# Designing a minibinder for a DUF982 protein

The target was a DUF982 domain-containing protein from Phyllobacterium.

Target sequence: MDDYRPFKIISVLRDGKSIGITSAYDAARYILEQWPEDAVGPKLETAKIILLKSLAHECSAAVARVAFVEGAKEAGIYIETSLRPPPTAKHGQRLGKRKPARRA

Starting binder sequence: EARKELLELVREFLRRLGIPIEEEKSDKAIEELAEIVKSSPPDNEKEEIIKRLAFSALESIKEASKAKKNSQ

Computed backbone of the complex, before any changes:
């Protein structure tokens, strides 16, 4: 029941939105339900096998995460999550803006 | 080799589910495992996803074998 195999979040691009994937189970579901069929390649096929291994407890969730990231890069949908701050609400933001935007 | 790893992995899943596995060294092992995976009822949503993923991987290997046969 705790066999979802959680790992550090992966962000992938879908229809201009960032989708977070936090486990081998979520990655597998994404491949099955949301993956563009014209973006299938050898890295994705490897990722399927590695995800299965992780869900069978044959390898770590971190190994499966790496494999999924490689497939996502191959498909061109991978987003570096380090660009998103954590959703922690705090009052300690900077007060000053440097200047108003001159153009959009 | 990835083919052999996948076959062993799927067998291990099926054994953990209590499903008997008899075929082990046949060229049709892929088709047989795919049928067993497809016909096995999932106990929960997680098993359903695992079965679907295994089926997808087995189908990909099956299609590759078919293309190889055509090129011979």
């Amino acid at each position: 029941m705790d066999d979802y195999r959680p790992f550090k979040i992966i962000s992938v691009l879908r229809d201009g939105k960032s989708i977070g994937i936090t486990s081998a189970y979520d990655a597998a579901r994404y491949i099955l339900e949301q993956w563009p069929e014209d973006a299938v390649g050898p890295k994705l096929e490897t990722a399927k096998i590695i995800l299965l291994k992780s869900l069978a407890h044959e390898c770590s969730a971190a190994v499966a995460r790496v494999a999924f990231v490689e497939g996502a890069k191959e498909a061109g949908i991978y987003i570096e999550t380090s660009l998103r701050p954590p959703p922690t609400a705090k009052h300690g933001q900077r007060l000053g803006k440097r200047k108003p935007a001159r153009r959009a | 080799e990835a083919r052999k790893e996948l076959l062993e992995l799927v067998r291990e899943f099926l054994r953990r589910l209590g499903i008997p596995i008899e075929e082990e060294k046949s060229d049709k092992a892929i088709e047989e495992l795919a049928e067993i995976v497809k016909s096995s009822p999932p106990d929960n949503e997680k098993e359903e996803i695992i079965k679907r993923l295994a089926f997808s991987a087995l189908e990909s290997i099956k299609e590759a074998s078919k293309a190889k046969k055509n090129s011979q």

All structures here were computed, and every statement about binding is a prediction from a modeled interface, not a measurement.

## The binder's third helix and the loop before it

The first mutant, Lys46Arg+Ser60Gly+Ile61Val, was more likely to bind than the starting design, by the model, and became the incumbent. Binder Lys46 had lain against the target's Asp3 and Tyr25, forming a salt bridge with Asp3. Arginine kept that packing but exchanged the bridge for hydrogen bonds to the backbone of target Asp3 and Leu55, as its guanidinium group can donate in several directions. Binder Gly60 gave up the serine's hydrogen bond to target Glu45, and position 61 made no lasting contact with either side chain. The gain could not be assigned to any one mutation.

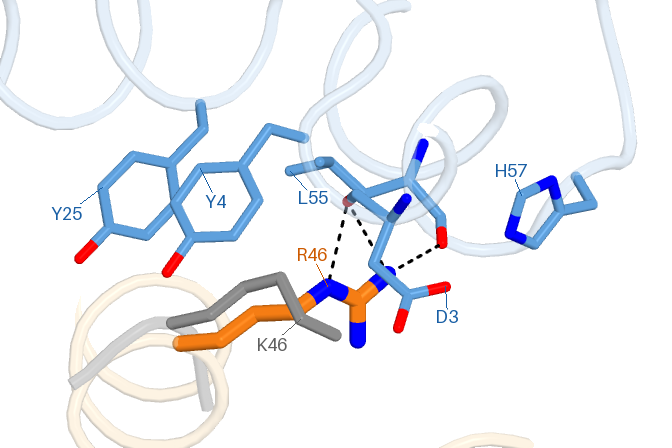
Lys46Arg, with the old side chain in gray, the new one in orange, and target Asp3, Tyr4, Tyr25, Leu55 and His57 in blue. Dashes in these pictures mark polar contacts in a single prediction; the text counts only contacts that most of the models share.

Pro42Val raised the predicted likelihood of binding again and was carried forward. Neither residue at this binder loop position held a contact with the target, so the contacts offered no explanation. Replacing proline may have let the loop position the third helix differently.

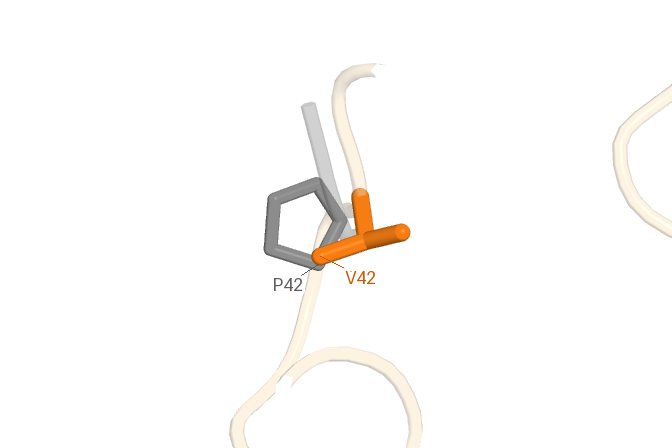
Pro42Val, with no target residue near enough to draw.

Arg46Lys left binding about as likely as before, by the model, and the incumbent stayed. The backbone hydrogen bonds and the packing on target Tyr25 disappeared, while the salt bridge to target Asp3 returned. The two arrangements seemed interchangeable, which cautioned against crediting arginine for the first mutant's gain.

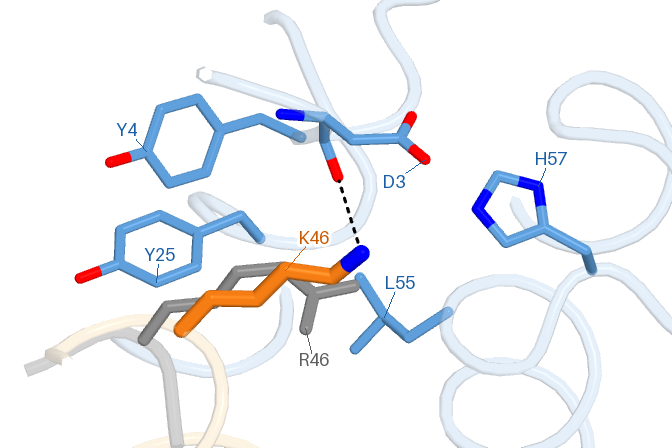
Arg46Lys beside target Asp3, Tyr4, Tyr25, Leu55 and His57.

With Arg16Gln+Arg46Lys, the prediction was also essentially unchanged. Binder Arg16, on the first helix, had only grazed target Ala56, and glutamine made no stable contact, so there was little to lose. Binder Lys46 again bridged to target Asp3, this time also resting on Tyr25. Neither mutation was kept.

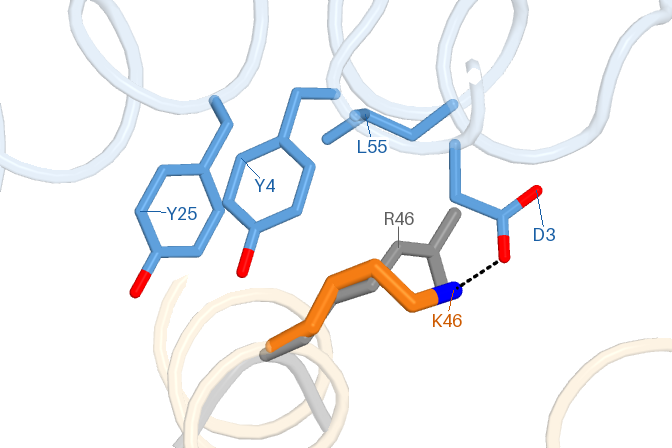
Arg46Lys near target Asp3, Tyr4, Tyr25 and Leu55.

## Along the target's Tyr25, Lys48 and Leu52

Glu45His+Leu53Ile+Ala57Gln was far less likely to bind, according to the model. Binder Glu45 had just brushed target Tyr25, whereas histidine packed on Tyr25 and Tyr4 and hydrogen-bonded to Tyr4. Binder Leu53 had sat against target Lys48, Leu51 and Leu52; isoleucine left Leu51 and reached Ala28 and Leu32. Binder Gln57 lay on target Lys48, as alanine had.

Among the shifts elsewhere, binder Arg46 lost its hydrogen bond to the target Asp3 backbone, and binder Leu6 and Ser56 came away from target Ile49 and Lys48, respectively. The changed shapes may have reseated the helix, and the new contacts evidently did not compensate.

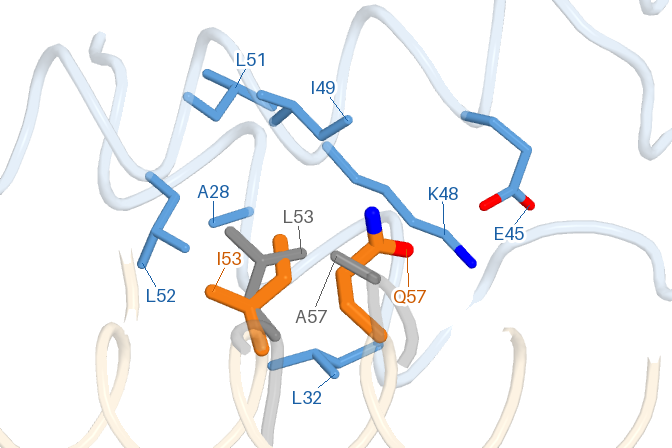
Leu53Ile and Ala57Gln among target Ala28, Leu32, Glu45, Lys48, Ile49, Leu51 and Leu52.

The model rated Glu45Pro about as likely to bind as the incumbent, which remained in place. Like the glutamate, proline only skimmed target Tyr25. Proline is often tolerated near the start of a helix, where the backbone amide it lacks is not needed for a helical hydrogen bond.

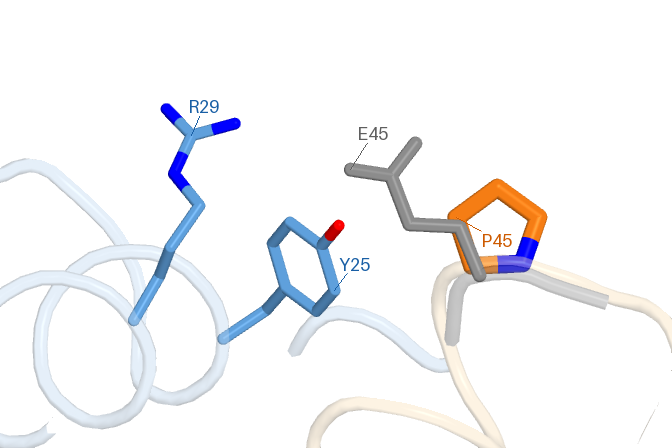
Glu45Pro next to target Tyr25 and Arg29.

For Glu45Ile+Leu53Tyr, predicted binding became much less likely. The complex could not be modeled reliably, so there were no new contacts to read. Binder position 45 had just accepted proline, which made position 53 the stronger suspect: a tyrosine ring might not fit where leucine met target Lys48, Leu51 and Leu52.

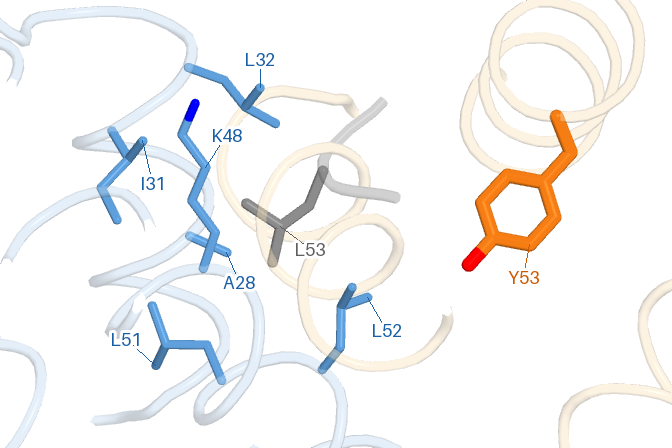
Leu53Tyr overlaid on the incumbent's pose, with target Ala28, Ile31, Leu32, Lys48, Leu51 and Leu52.

## The binder's first helix and its partners on the third

Leu6Met made the binder less likely to bind, by the model. Both side chains packed on target Ile49. Further along the helix, binder Arg16 gained a hydrogen bond to the target Ala56 backbone, but binder Glu12 came close to target Glu58, pairing two negative charges. That repulsion, or methionine's greater flexibility, might have accounted for the loss.

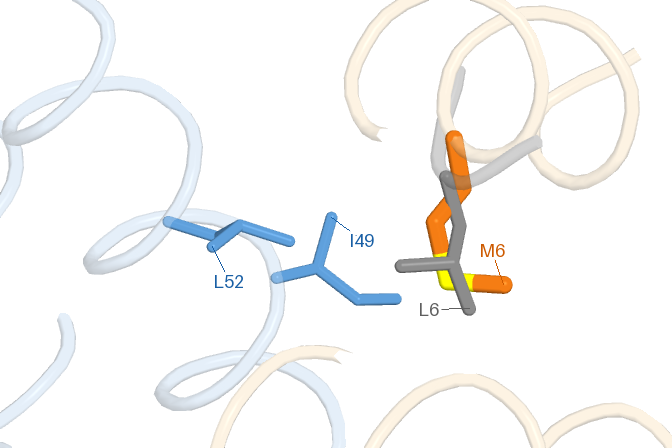
Leu6Met against target Ile49 and Leu52.

Glu5Tyr+Leu6Met+Ala57Glu brought a steep fall in the modeled chance of binding, and no dependable placement of the binder emerged. Besides repeating the unfavorable methionine, it removed the charge with which binder Glu5 had bridged to target Lys53. It also put a longer, charged side chain where binder Ala57 had packed on target Lys48. Although glutamate can pair with lysine, there may have been too little room.

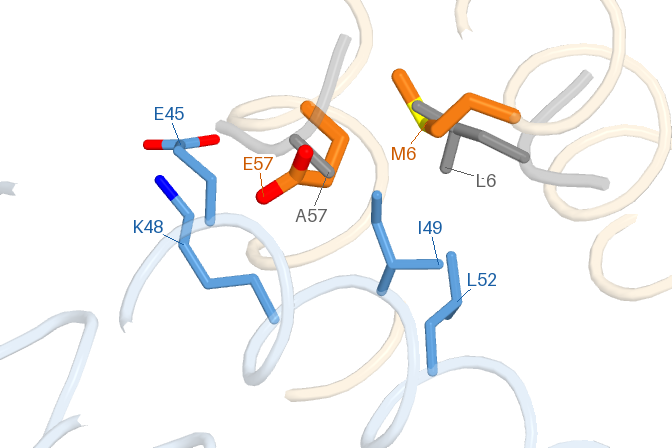
Ala57Glu and Leu6Met, shown with target Glu45, Lys48, Ile49 and Leu52.

Arg46Tyr was neither more nor less likely to bind in the prediction, and was not adopted. Tyrosine spread across target Asp2, Asp3, Tyr4 and Tyr25, keeping the hydrogen bond to the Asp3 backbone but not the one to Leu55. Binder position 46 therefore did not seem to need a positive charge; a large side chain with a polar tip sufficed.

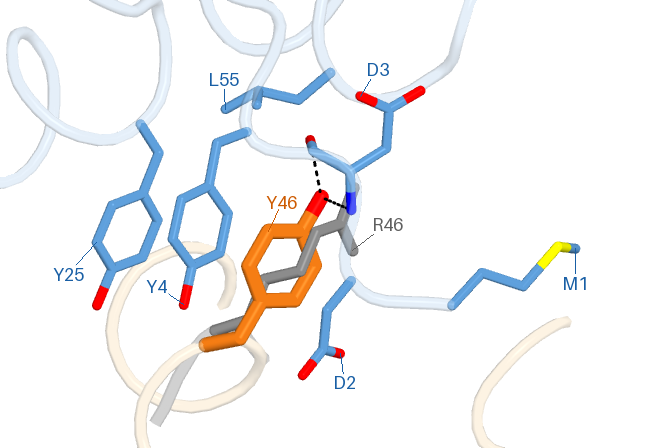
Arg46Tyr beside target Met1, Asp2, Asp3, Tyr4, Tyr25 and Leu55.

By the model, Leu6Pro+Arg46Trp+Leu53Trp was far less likely to bind. Its position on the target was too uncertain to interpret. Proline could have distorted the first helix where binder Leu6 had met target Ile49. Tryptophan could have disturbed the backbone hydrogen bonds of binder Arg46, or overfilled the space that binder Leu53 occupied beside target Leu52.

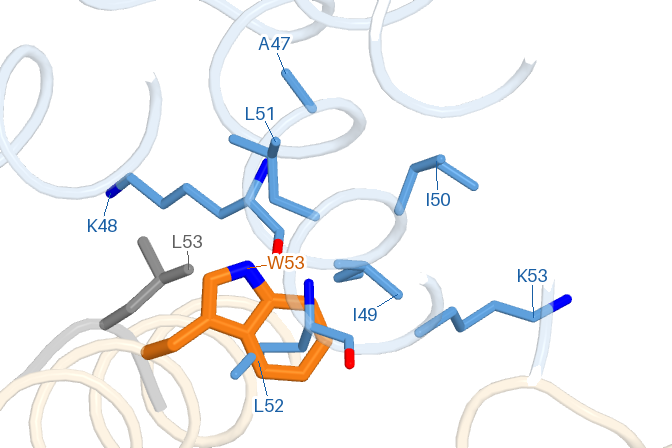
Leu53Trp superimposed on the incumbent's pose, alongside the target stretch from Ala47 to Lys53.

## The rim of the interface and beyond

Glu1Ser was more likely to bind, the model predicted, and took over as the incumbent. The binder's first residue had no persistent contact before or after, so any benefit from removing its charge was presumably indirect. In this new model, binder Glu45 hydrogen-bonded to target Tyr25 and formed a salt bridge with target Arg29.

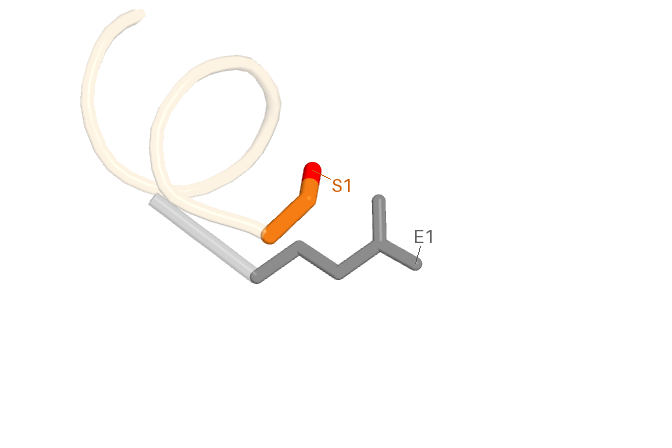
Glu1Ser, with no target residue within drawing range.

Arg16Leu+Glu45Ile+Ala57Gln sharply lowered the predicted likelihood of binding, and the model found no convincing arrangement for the pair. Binder Arg16 had made only glancing contact with target Ala56. Isoleucine could not reproduce the polar bonds of binder Glu45, although proline had been tolerated there earlier. Glutamine again enlarged binder position 57 against target Lys48, a plausible but unisolated source of trouble.

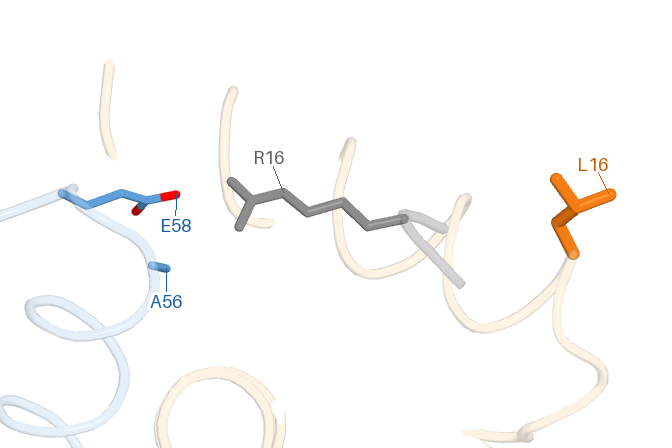
Arg16Leu placed on the incumbent's pose, near target Ala56 and Glu58.

Glu45Leu+Ile50Val+Gly60Arg came out much less likely to bind in the model. Binder Leu45 lost the bonds to target Tyr25 and Arg29, retaining only faint contact with the tyrosine. Binder Val50 still met target Leu55, but with a smaller hydrophobic side chain. Binder Arg60 packed on target Glu45, which glycine had scarcely reached, yet formed no salt bridge. Binder Leu53 also picked up target Leu32, but these additions apparently failed to offset the losses.

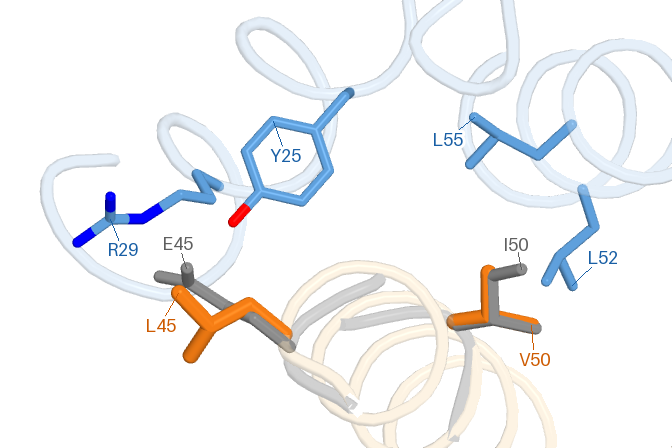
Ile50Val and Glu45Leu with target Tyr25, Arg29, Leu52 and Leu55.

Leu7Met+Ser40Ala improved the modeled prospects of binding and became the incumbent. Neither binder position, one in the first helix and one in a loop, touched the target consistently before or after. An effect on the binder's own fold was possible, but the contacts did not show the cause.

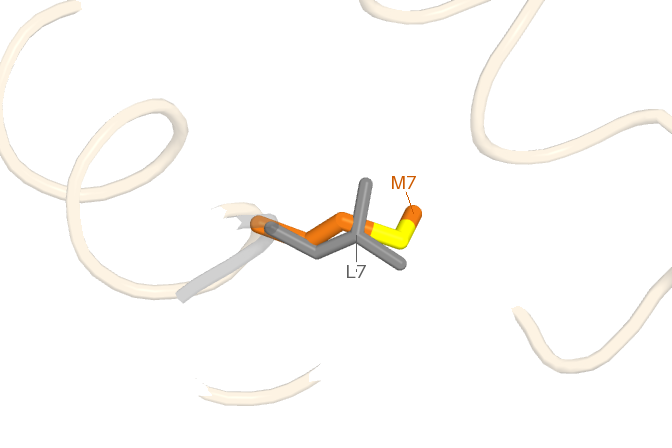
Leu7Met, with no target residue close enough to appear.

## The hydrophobic patch under binder Ile49 and Leu53

Leu53Trp, on its own, was far less likely to bind, by the model, and yielded no trustworthy complex. Leucine had nestled against target Lys48 and Leu52. This single mutation showed that tryptophan at binder position 53 was enough to disrupt the prediction, probably because the site suited leucine's particular size and shape. That reading also fitted the earlier tyrosine and isoleucine mutants.

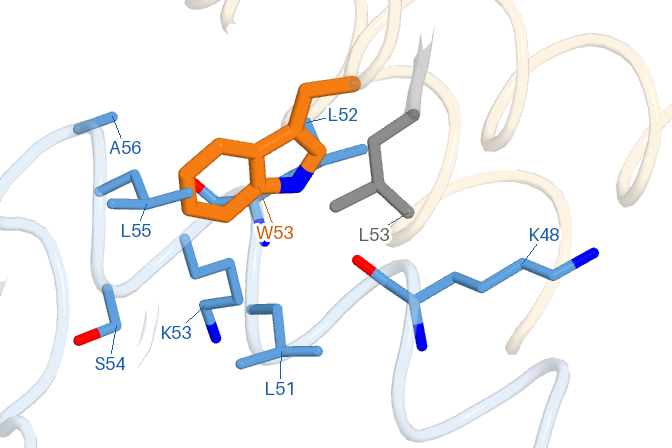
Leu53Trp laid over the incumbent's pose, with target Lys48 and Leu51 through Ala56.

With Lys28Arg+Ala29Val+Ile49Val, the model judged binding less likely. The first two mutations lay on the binder's second helix and made no regular contact with the target. Binder Ile49 had spanned target Tyr25, Ala28, Arg29 and Leu32, whereas valine, one carbon smaller, reached only Tyr25 and Arg29. The lost hydrophobic packing was the most direct explanation.

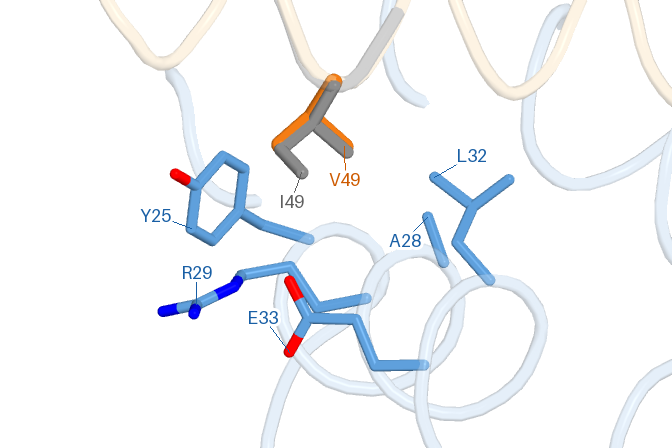
Ile49Val facing target Tyr25, Ala28, Arg29, Leu32 and Glu33.

Phe13Val+Ile49Val likewise reduced the predicted chance of binding. Binder Val49 again fell short of target Ala28 and Leu32. Binder Val13 gained packing on target Leu52, where phenylalanine had held no firm contact, and binder Leu53 added target Ala28 and Leu51. However, binder Glu5 lost its bridge to target Lys53, and binder Ala57 left target Lys48. The repeated loss implicated Ile49Val, though it was never tested alone.

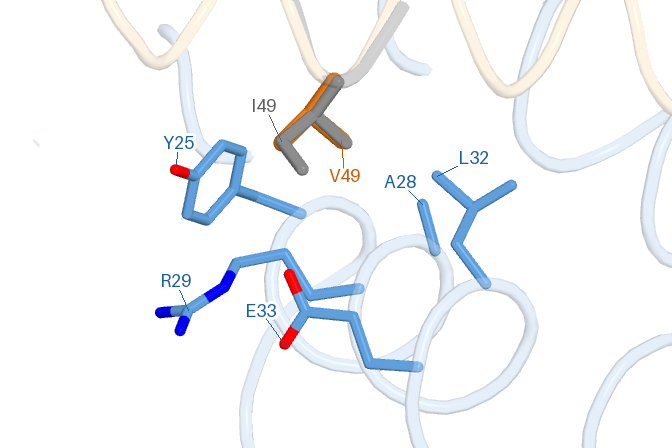
Ile49Val with target Tyr25, Ala28, Arg29, Leu32 and Glu33 around it.

Ile49Glu+Ala57Pro was much less likely to bind, by the model. The binder adopted a different pose, in which neither new residue kept contact with the target. Glutamate would have brought a charge to the patch around target Ala28 and Leu32, and proline could have kinked the third helix where binder Ala57 had met target Lys48.

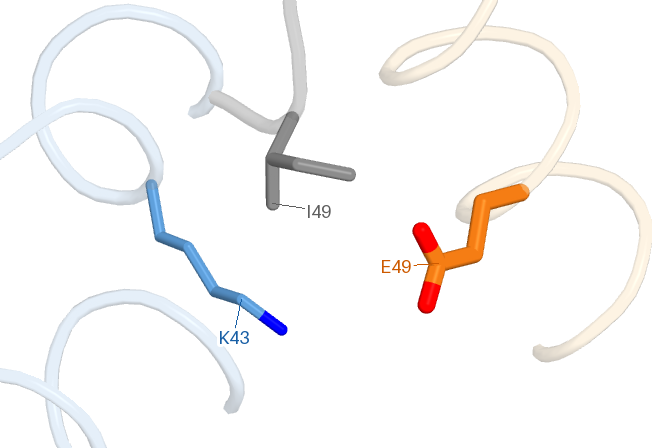
Ile49Glu, with the incumbent laid onto the mutant's pose and target Lys43 drawn.

## The interface as a whole

The best design carried Glu1Ser+Leu7Met+Ser40Ala+Pro42Val+Lys46Arg+Ser60Gly+Ile61Val. By the model, it was far more likely to bind than the starting design, and its interface was confidently predicted.

Final binder sequence: SARKELMELVREFLRRLGIPIEEEKSDKAIEELAEIVKSAPVDNEREEIIKRLAFSALEGVKEASKAKKNSQ

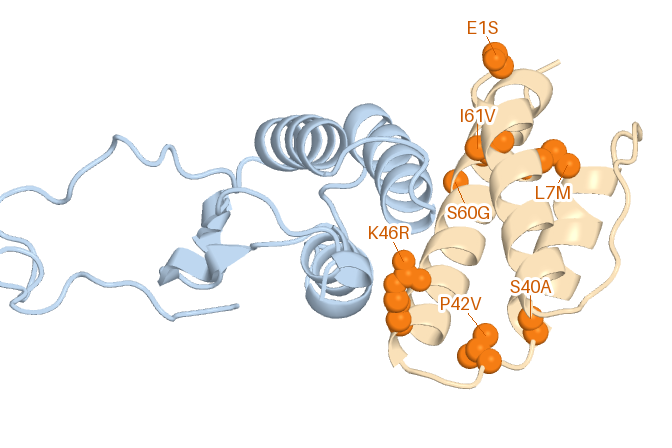
The final complex, with the target in pale blue, the binder in pale orange and the side chains that differ from the start as orange spheres.

The predictions favored a closely fitted, hydrophobic face on the binder's third helix: Ile49 across target Tyr25, Ala28, Arg29 and Leu32, Leu53 against target Lys48 and Leu52, and a small Ala57 on target Lys48. Binder Ile50 and Ala54 completed that face on target Leu55 and Leu52. On the first helix, leucine was preferred to methionine at position 6, against target Ile49.

Polar contacts lined the edge, with binder Glu5 paired to target Lys53, binder Arg52 to target Glu33 and binder Ser56 to target Lys48, though none was tested alone. Binder position 46 accepted arginine, lysine or tyrosine beside target Asp3, and position 45 accepted glutamate or proline.

The predictions argued most directly against a bulky aromatic at binder position 53. Less certainly, they disfavored shrinking or charging position 49, enlarging position 57, placing histidine or large aliphatic residues at 45, and putting proline at 6 or 57. They favored preserving the central fit while varying residues outside the interface, where most of the retained mutations lay.